Editing an antibody Fv against a bacterial DUF5615 domain-containing protein

Target, a bacterial DUF5615 domain-containing protein: MSPKYLIDVNLPYYFSFWNNPEYIHQLDIERTAKDSDIWSYAQRGAMTIVTKDSDFSNRMLVSLPPPRVIHFRVGNITMKAFHSLVAGIWNEAIELSENYKLVVIFDDKIEAFN

Starting Fv, numbered sequentially along each chain: VH: QVQLVQSGAEVKKPGASVKVSCKASGYTFFFYIIHWVRQAPGQGLEWMGRINPFFPKTKYAPRLQDRVTMTRDTSTSTVYMELSSLRSEDTAVYYCARYESPFFPGYWGQGTTVTVSS VL: DVVMTQSPLSLPVTLGQPASISCKSSQSLLDSDGIPITHWFQQRPGQSPRRLIYKVSFRSSGVPDRFSGSGSGTDFTLKISRVEAEDVGVYYCMQDLDGLGTFGQGTRLEIK

Computed backbone of the complex, before any changes:
Amino acid sequence: MSPKYLIDVNLPYYFSFWNNPEYIHQLDIERTAKDSDIWSYAQRGAMTIVTKDSDFSNRMLVSLPPPRVIHFRVGNITMKAFHSLVAGIWNEAIELSENYKLVVIFDDKIEAFN
Amino acid sequence: QVQLVQSGAEVKKPGASVKVSCKASGYTFFFYIIHWVRQAPGQGLEWMGRINPFFPKTKYAPRLQDRVTMTRDTSTSTVYMELSSLRSEDTAVYYCARYESPFFPGYWGQGTTVTVSS
Amino acid sequence: DVVMTQSPLSLPVTLGQPASISCKSSQSLLDSDGIPITHWFQQRPGQSPRRLIYKVSFRSSGVPDRFSGSGSGTDFTLKISRVEAEDVGVYYCMQDLDGLGTFGQGTRLEIK
Repeated sequence: MSPKYLIDVNLPYYFSFWNNPEYIHQLDIERTAKDSDIWSYAQRGAMTIVTKDSDFSNRMLVSLPPPRVIHFRVGNITMKAFHSLVAGIWNEAIELSENYKLVVIFDDKIEAFN
Repeated sequence: QVQLVQSGAEVKKPGASVKVSCKASGYTFFFYIIHWVRQAPGQGLEWMGRINPFFPKTKYAPRLQDRVTMTRDTSTSTVYMELSSLRSEDTAVYYCARYESPFFPGYWGQGTTVTVSS
Repeated sequence: DVVMTQSPLSLPVTLGQPASISCKSSQSLLDSDGIPITHWFQQRPGQSPRRLIYKVSFRSSGVPDRFSGSGSGTDFTLKISRVEAEDVGVYYCMQDLDGLGTFGQGTRLEIK
């Protein structure tokens, strides 16, 4: 059994929406891993990278899956606001990620790209 | 059913080397770090090092780094810990363990007793 | 290198009463995102160790909620709100700074 989603280092470690075996956090892989290492790891496992880092989404635009990317572009918000945002959109984001190589989450919309 | 199964007990003389194996099953071997921890008789736990089998990438305790080597074999889902220049102080039970993620209970091998005596 | 010092080393406790174990590090144990990187392990008599607490305060799967961890900087604490007979064993704190680990000396918890 392998995880489906890789949570990058800049997202919460303990979080109710990725608190099960489908998720692996970068802190449990290699704390100082380069973005290229995370990409290779996710590619090997056919995972979706969940990130705040535009470098992953920029790379996804010019690449073929795997991996896939979910990119949070929500600015600097509190953990409570982030939890509320994710509570409203997470099921939709993961469904879109099954059919699109890149999903970008804004505070007021979701966009998906192939 | 995650399991870590270790090789059997070893008796060695000072100056020799020992190589302990740890075969993983029940999960995707590549994606999870394996730690090595030892426990001398009547003593506490001593962390020896870890290996991420994907890269692979290792980190070793500074006290042991000149004598310890950790490797893996992806075809058999097995990690190895080799300790060289053995001393009587290296007599211990050696454990492999996977305990990085809070979403899984920690998984420990059954332990391998290594006895160093002349 | 980092030294982890536990106290007490021996802890007799009456069943049903709380227990508290302290762990001090020789230097601050924060990772790159400011999360303290101290873990707690339990070793019951005759068994392999198991992890109780990950990264200061997060319980591992299957660990009862009577176990809790706290702390910051150099001072960390494991608490058991009500000790049960199955809690007998040795408890270790462990730091994990940038992937390099160090265990404390252990605290032997016994029922008196």

All structures and binding effects here are computed predictions that only experiments could confirm.

1. Problem: What happens with heavy Tyr27Arg in CDR-H1 plus light Tyr54Ala in the framework? Solution: Predicted binding is about the same, and the starting design is retained. Heavy Tyr27 only grazes target Met1, and arginine finds no lasting partner. Light Tyr54 rests against target Tyr13 and hydrogen-bonds to target Asp28, while alanine does neither. These contacts seem dispensable here, although the edits could offset each other.

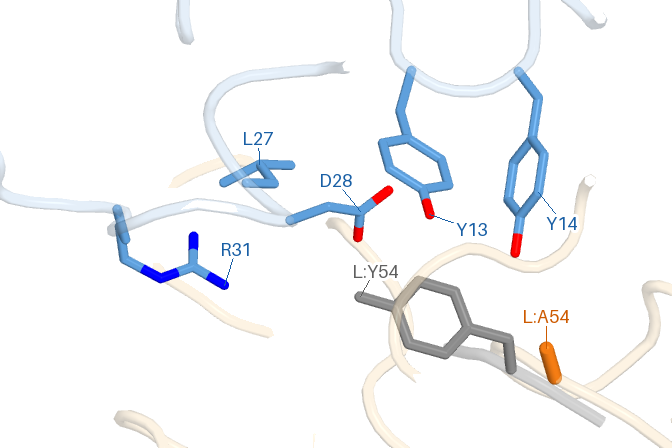
Light Tyr54Ala is shown near target Tyr13, Tyr14 and Asp28, with the old side chain gray, the new one orange and target residues blue. These views use one predicted model apiece and draw its polar contacts as dashes; the description keeps to bonds found in a majority of the models.

2. Problem: How does light Asp33Gln in CDR-L1 fare? Solution: This mutant is expected to be a stronger binder and becomes the best design so far. Aspartate only brushes target Val9 and Leu27, whereas the longer, neutral glutamine can donate a hydrogen bond and reaches the Val9 backbone. Heavy Lys57 gains a salt bridge with target Asp37, and heavy Phe103 meets target Trp18. Target Asp28 loses its hydrogen bond to light Tyr54 but escapes the like charge of heavy Glu100, so the benefit may be spread across the interface.

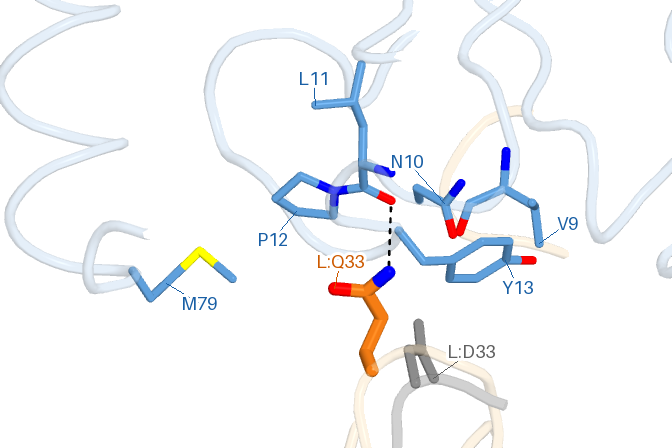
Light Asp33Gln is shown near target Val9, Asn10 and Tyr13, with the old binder laid onto the new pose.

3. Problem: What is the effect of light Asp98Ile in CDR-L3? Solution: The edit is computed to be unfavorable and is dropped. Aspartate forms a salt bridge with target Arg31, which isoleucine hardly contacts. Losing that charge pairing is the likely cost.

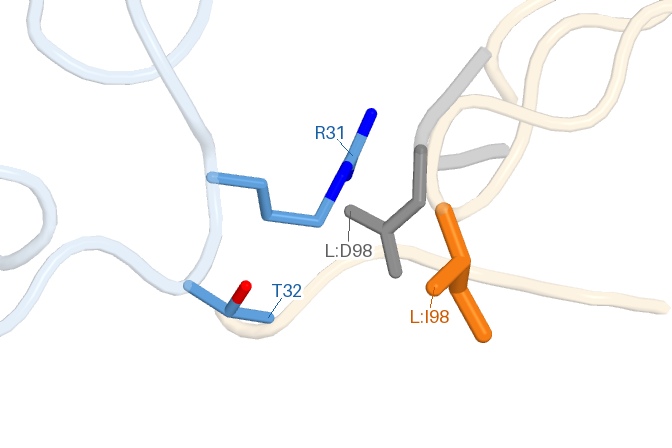
Light Asp98Ile is shown with target Arg31 and Thr32.

4. Problem: What follows from heavy Tyr32Phe in CDR-H1 with heavy Phe104Tyr in CDR-H3? Solution: A weaker binder is expected, so neither edit stays. Without its hydroxyl, heavy residue 32 loses most of its contact with target Ile24. With a new hydroxyl, heavy residue 104 leaves target Asp28 to lie against target Pro21 and hydrogen-bond to its backbone. New contacts form elsewhere with target Leu27 and Asp28, but heavy Phe103 loses target Trp18. This pairing cannot separate the two edits' effects.

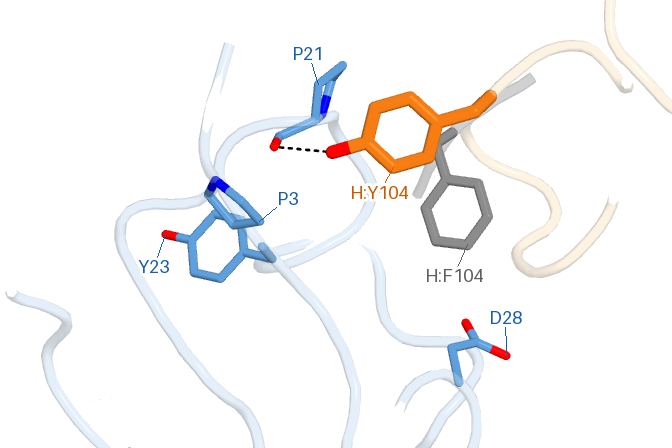
Heavy Phe104Tyr is shown with target Pro3, Pro21, Tyr23 and Asp28.

5. Problem: How do heavy Phe54Met in CDR-H2 and light Tyr54Phe in the framework perform together? Solution: The pair is computed to be strongly unfavorable and is discarded. Heavy Phe54 lies against target Ser40, Tyr41 and Arg44 on a helix, while light Tyr54 now only skims target Tyr14. The mutant cannot be placed reliably, so its contacts are unknown. Flexible methionine may fit the helix less well than a flat ring, but that edit is not isolated.

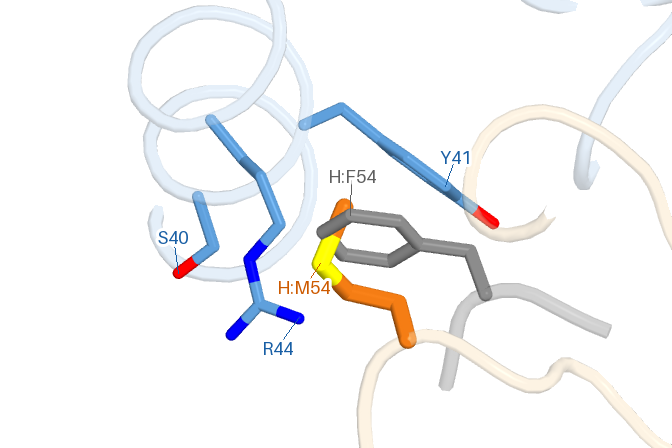
Heavy Phe54Met is shown with target Ser40, Tyr41 and Arg44.

6. Problem: What comes of heavy Phe30His in CDR-H1 plus light Phe58Leu in CDR-L2? Solution: The mutant is expected to be a much weaker binder, and the best design so far stands. Before the edits, heavy Phe30 leans on target Arg44 and light Phe58 on target Tyr14. Afterward, the binder's position is too uncertain to read contacts from. Polar histidine might suit the arginine's hydrocarbon stem poorly, though either edit could be responsible.

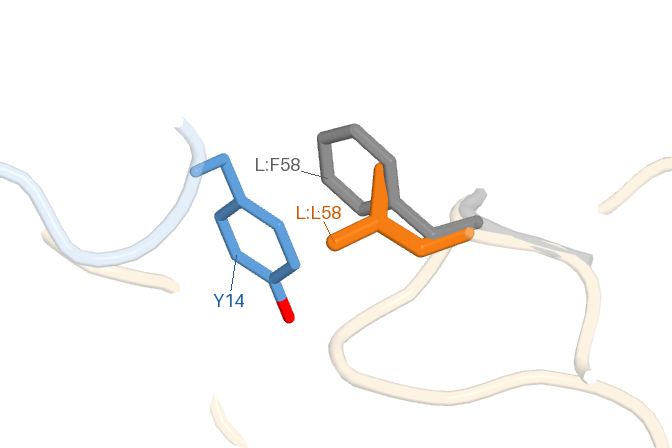
Light Phe58Leu is shown beside target Tyr14, with the mutant laid onto the earlier design's pose.

7. Problem: What does heavy Asn52Leu in CDR-H2 do? Solution: It is computed to be unfavorable, so asparagine stays. The asparagine amide hydrogen-bonds to the backbone of target Ile29, whereas leucine, similar in size but nonpolar, can only press against that residue. Heavy Phe55 also loses target Ile29, and heavy Phe103 loses target Trp18. The hydrogen bond probably helps seat the loop.

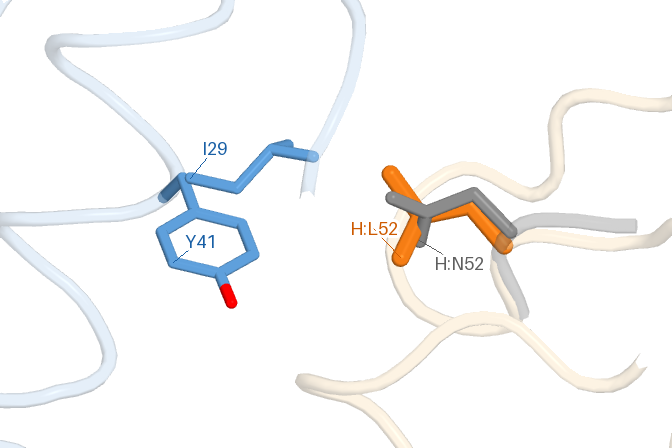
Heavy Asn52Leu is shown with target Ile29 and Tyr41.

8. Problem: What comes of heavy Phe30Ile in CDR-H1 plus light Phe58Asn in CDR-L2? Solution: A stronger binder is expected, and both edits join light Gln33 in the best design so far. Isoleucine preserves the packing against target Arg44, so that contact needs no ring. Asparagine gives up most of the contact with target Tyr14, and heavy Thr28 gains a hydrogen bond to the backbone of target Met1. The smaller side chains may let the loops settle differently, but neither edit can be credited alone.

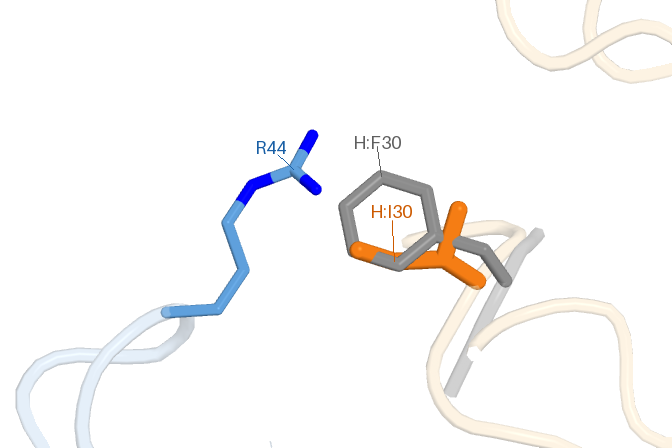
Heavy Phe30Ile is shown beside target Arg44.

9. Problem: How does heavy Pro102Leu in CDR-H3 fare alongside light Asp31Glu in CDR-L1? Solution: Together they are computed to be highly unfavorable, and neither is kept. Proline nestles against target Tyr13 and Tyr14, while leucine merely brushes target Asn19 and Asn20. Heavy Phe103 trades target Tyr13 and Tyr23 for Asn20, and heavy Ser101 loses its hydrogen bond to target Asp28. Light residue 31 has no stable target contact in either form. CDR-H3 appears displaced, though this mutant cannot show which edit moves it.

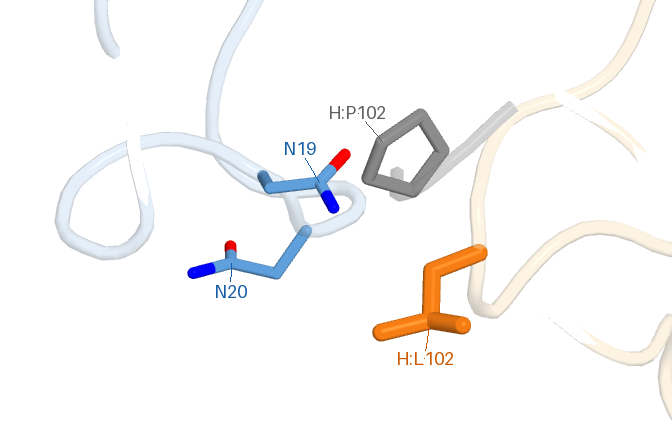
Heavy Pro102Leu is shown near target Asn19 and Asn20, with the old binder laid onto the new pose.

10. Problem: What is the effect of light Lys55Leu in CDR-L2? Solution: The edit is computed to be roughly neutral and is not adopted. Lysine lies along target Tyr13 and Tyr14, and leucine keeps only Tyr14. The salt bridge from light Asp98 to target Arg31 also disappears. The contacts do not explain why these losses cost so little.

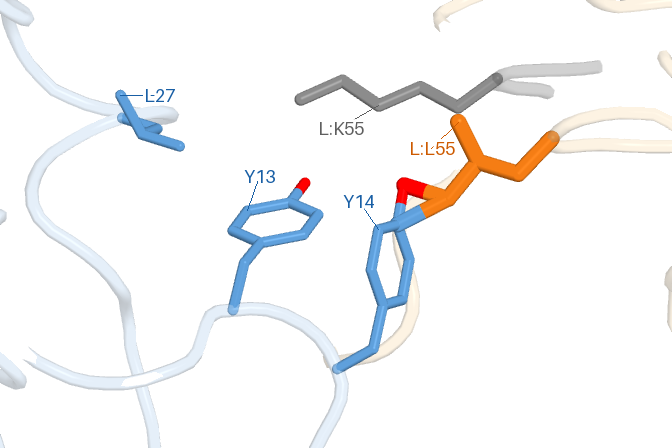
Light Lys55Leu is shown with target Tyr13, Tyr14 and Leu27.

11. Problem: What does heavy Phe104Tyr in CDR-H3 do alone? Solution: This mutant is expected to be a weaker binder, so phenylalanine remains. The ring again leaves target Asp28 for target Pro21, where tyrosine bonds to the backbone. Meanwhile, heavy Thr28 loses its hydrogen bonds to target Met1 and Ser2, as does heavy Ser101 to target Asp28. The new bond seems not to repay the rearrangement that accompanies it.

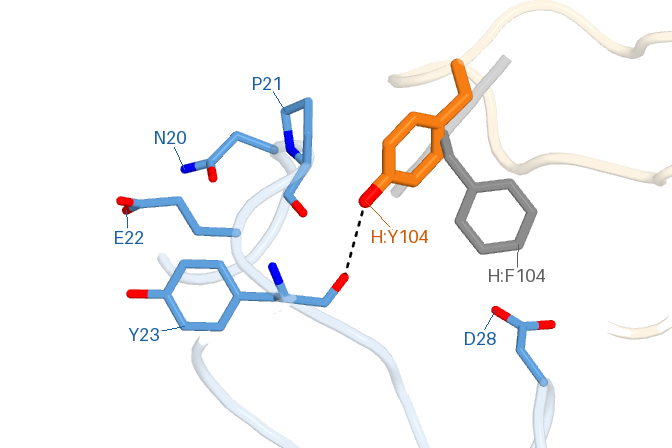
Heavy Phe104Tyr is shown near target Pro21, Tyr23 and Asp28.

12. Problem: How does light Asp31Glu in CDR-L1 fare by itself? Solution: It is computed to be strongly unfavorable and is set aside. Neither acid makes lasting contact with the target, so direct contacts offer no explanation. Elsewhere, heavy Tyr32, Ser101 and Pro102 lose target Ile24, Asp28 and Tyr13, respectively, while heavy Phe103 picks up target Asn19, Asn20 and Pro21. The extra methylene may act indirectly, through loop shape or the binder's orientation.

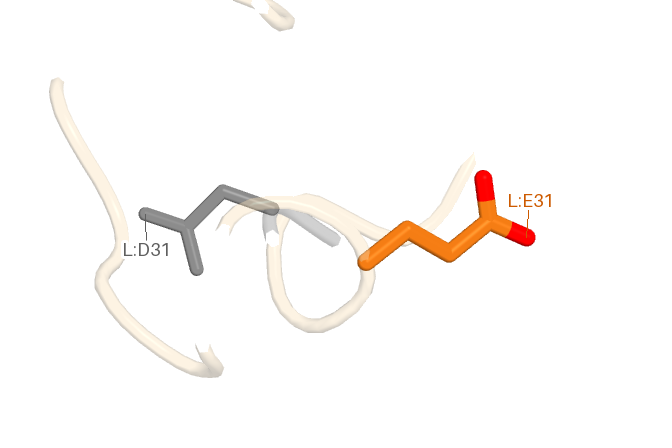
Light Asp31Glu is shown with no target residue close enough to draw.

13. Problem: What happens with heavy Thr28Ser and heavy Ile33Val, both in CDR-H1? Solution: A far weaker binder is expected, and the best design so far is unchanged. Each edit removes one carbon. Serine keeps a hydroxyl yet loses threonine's hydrogen bonds to target Met1 and Ser2. Valine scarcely reaches target Asp28 and Ile29, whereas isoleucine sits against Ile29. Heavy Ser101 also releases target Asp28, and heavy Phe103 exchanges target Tyr13 and Trp18 for Asn19. Exact fit probably matters at one or both positions.

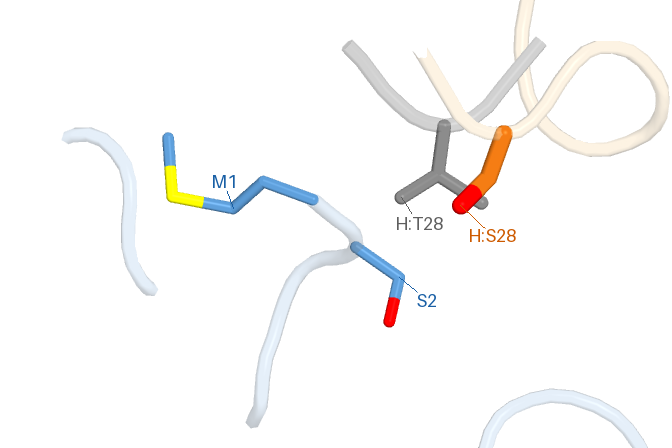
Heavy Thr28Ser is shown with target Met1 and Ser2.

14. Problem: What does heavy Pro102Leu in CDR-H3 do alone? Solution: The edit is computed to be very unfavorable, so proline stays. Leucine abandons target Tyr13 and Tyr14 and only grazes target Asn19, while heavy Phe103 swaps target Tyr13 for Pro21. Heavy Tyr32 leaves target Ile24 and replaces heavy Thr28 on the backbone of target Met1. A new salt bridge from light Lys55 to target Asp28 does not compensate. Proline's rigid ring plausibly holds the loop against the target tyrosines. Each edit in mutant 9 is thus predicted to be harmful by itself.

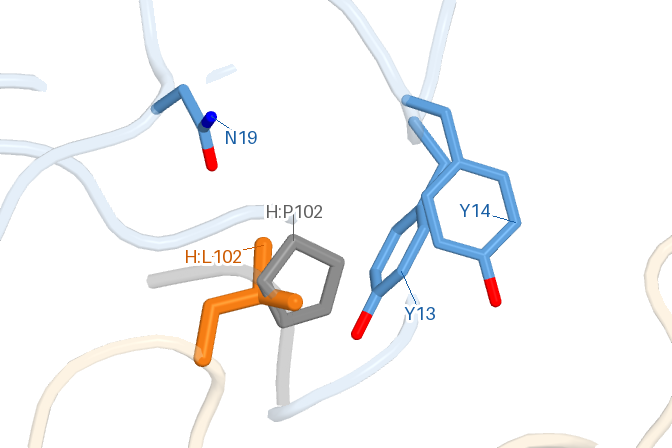
Heavy Pro102Leu is shown with target Tyr13, Tyr14 and Asn19.

The overall best design is mutant 8, carrying light Asp33Gln, heavy Phe30Ile and light Phe58Asn. It is expected to be a much stronger binder than the starting design, and its interface is predicted with confidence.

Final sequence: VH: QVQLVQSGAEVKKPGASVKVSCKASGYTFIFYIIHWVRQAPGQGLEWMGRINPFFPKTKYAPRLQDRVTMTRDTSTSTVYMELSSLRSEDTAVYYCARYESPFFPGYWGQGTTVTVSS VL: DVVMTQSPLSLPVTLGQPASISCKSSQSLLDSQGIPITHWFQQRPGQSPRRLIYKVSNRSSGVPDRFSGSGSGTDFTLKISRVEAEDVGVYYCMQDLDGLGTFGQGTRLEIK

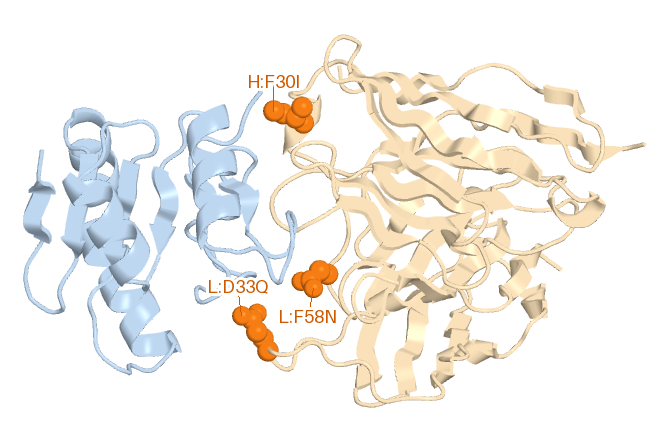
The whole final complex is shown with the target pale blue, the binder pale orange and the side chains that differ from the start as orange spheres.

What does this target want from a binder? The predictions favor nonpolar side chains at heavy 30, 31 and 54 against the helix bearing target Tyr41 and Arg44, with isoleucine serving at 30 and phenylalanine at the others. Heavy Ile33 and Phe55 cover target Ile29, and heavy Tyr32 covers target Ile24. Heavy Pro102 and Phe103 engage the aromatic patch around target Tyr13, Tyr14, Trp18 and Tyr23, helped by light Ile35, Tyr54 and Lys55.

Around this packing, the predictions favor hydrogen-bonding side chains at heavy Thr28, Asn52 and Ser101. Complementary charges pair heavy Arg50 with target Glu30, heavy Lys57 with target Asp37, and light Asp98 with target Arg31, though only the last is probed by an edit. Glutamine is preferred to aspartate at light 33, even though its bond to target Val9 is not among the final design's main contacts.

The predictions argue against nonpolar replacements for heavy Asn52 or light Asp98, leucine at heavy 102, tyrosine at heavy 104 and glutamate at light 31. Shortening heavy 28 and 33, histidine at heavy 30, methionine at heavy 54 and leucine at light 58 are also suspect, but only on the evidence of paired edits.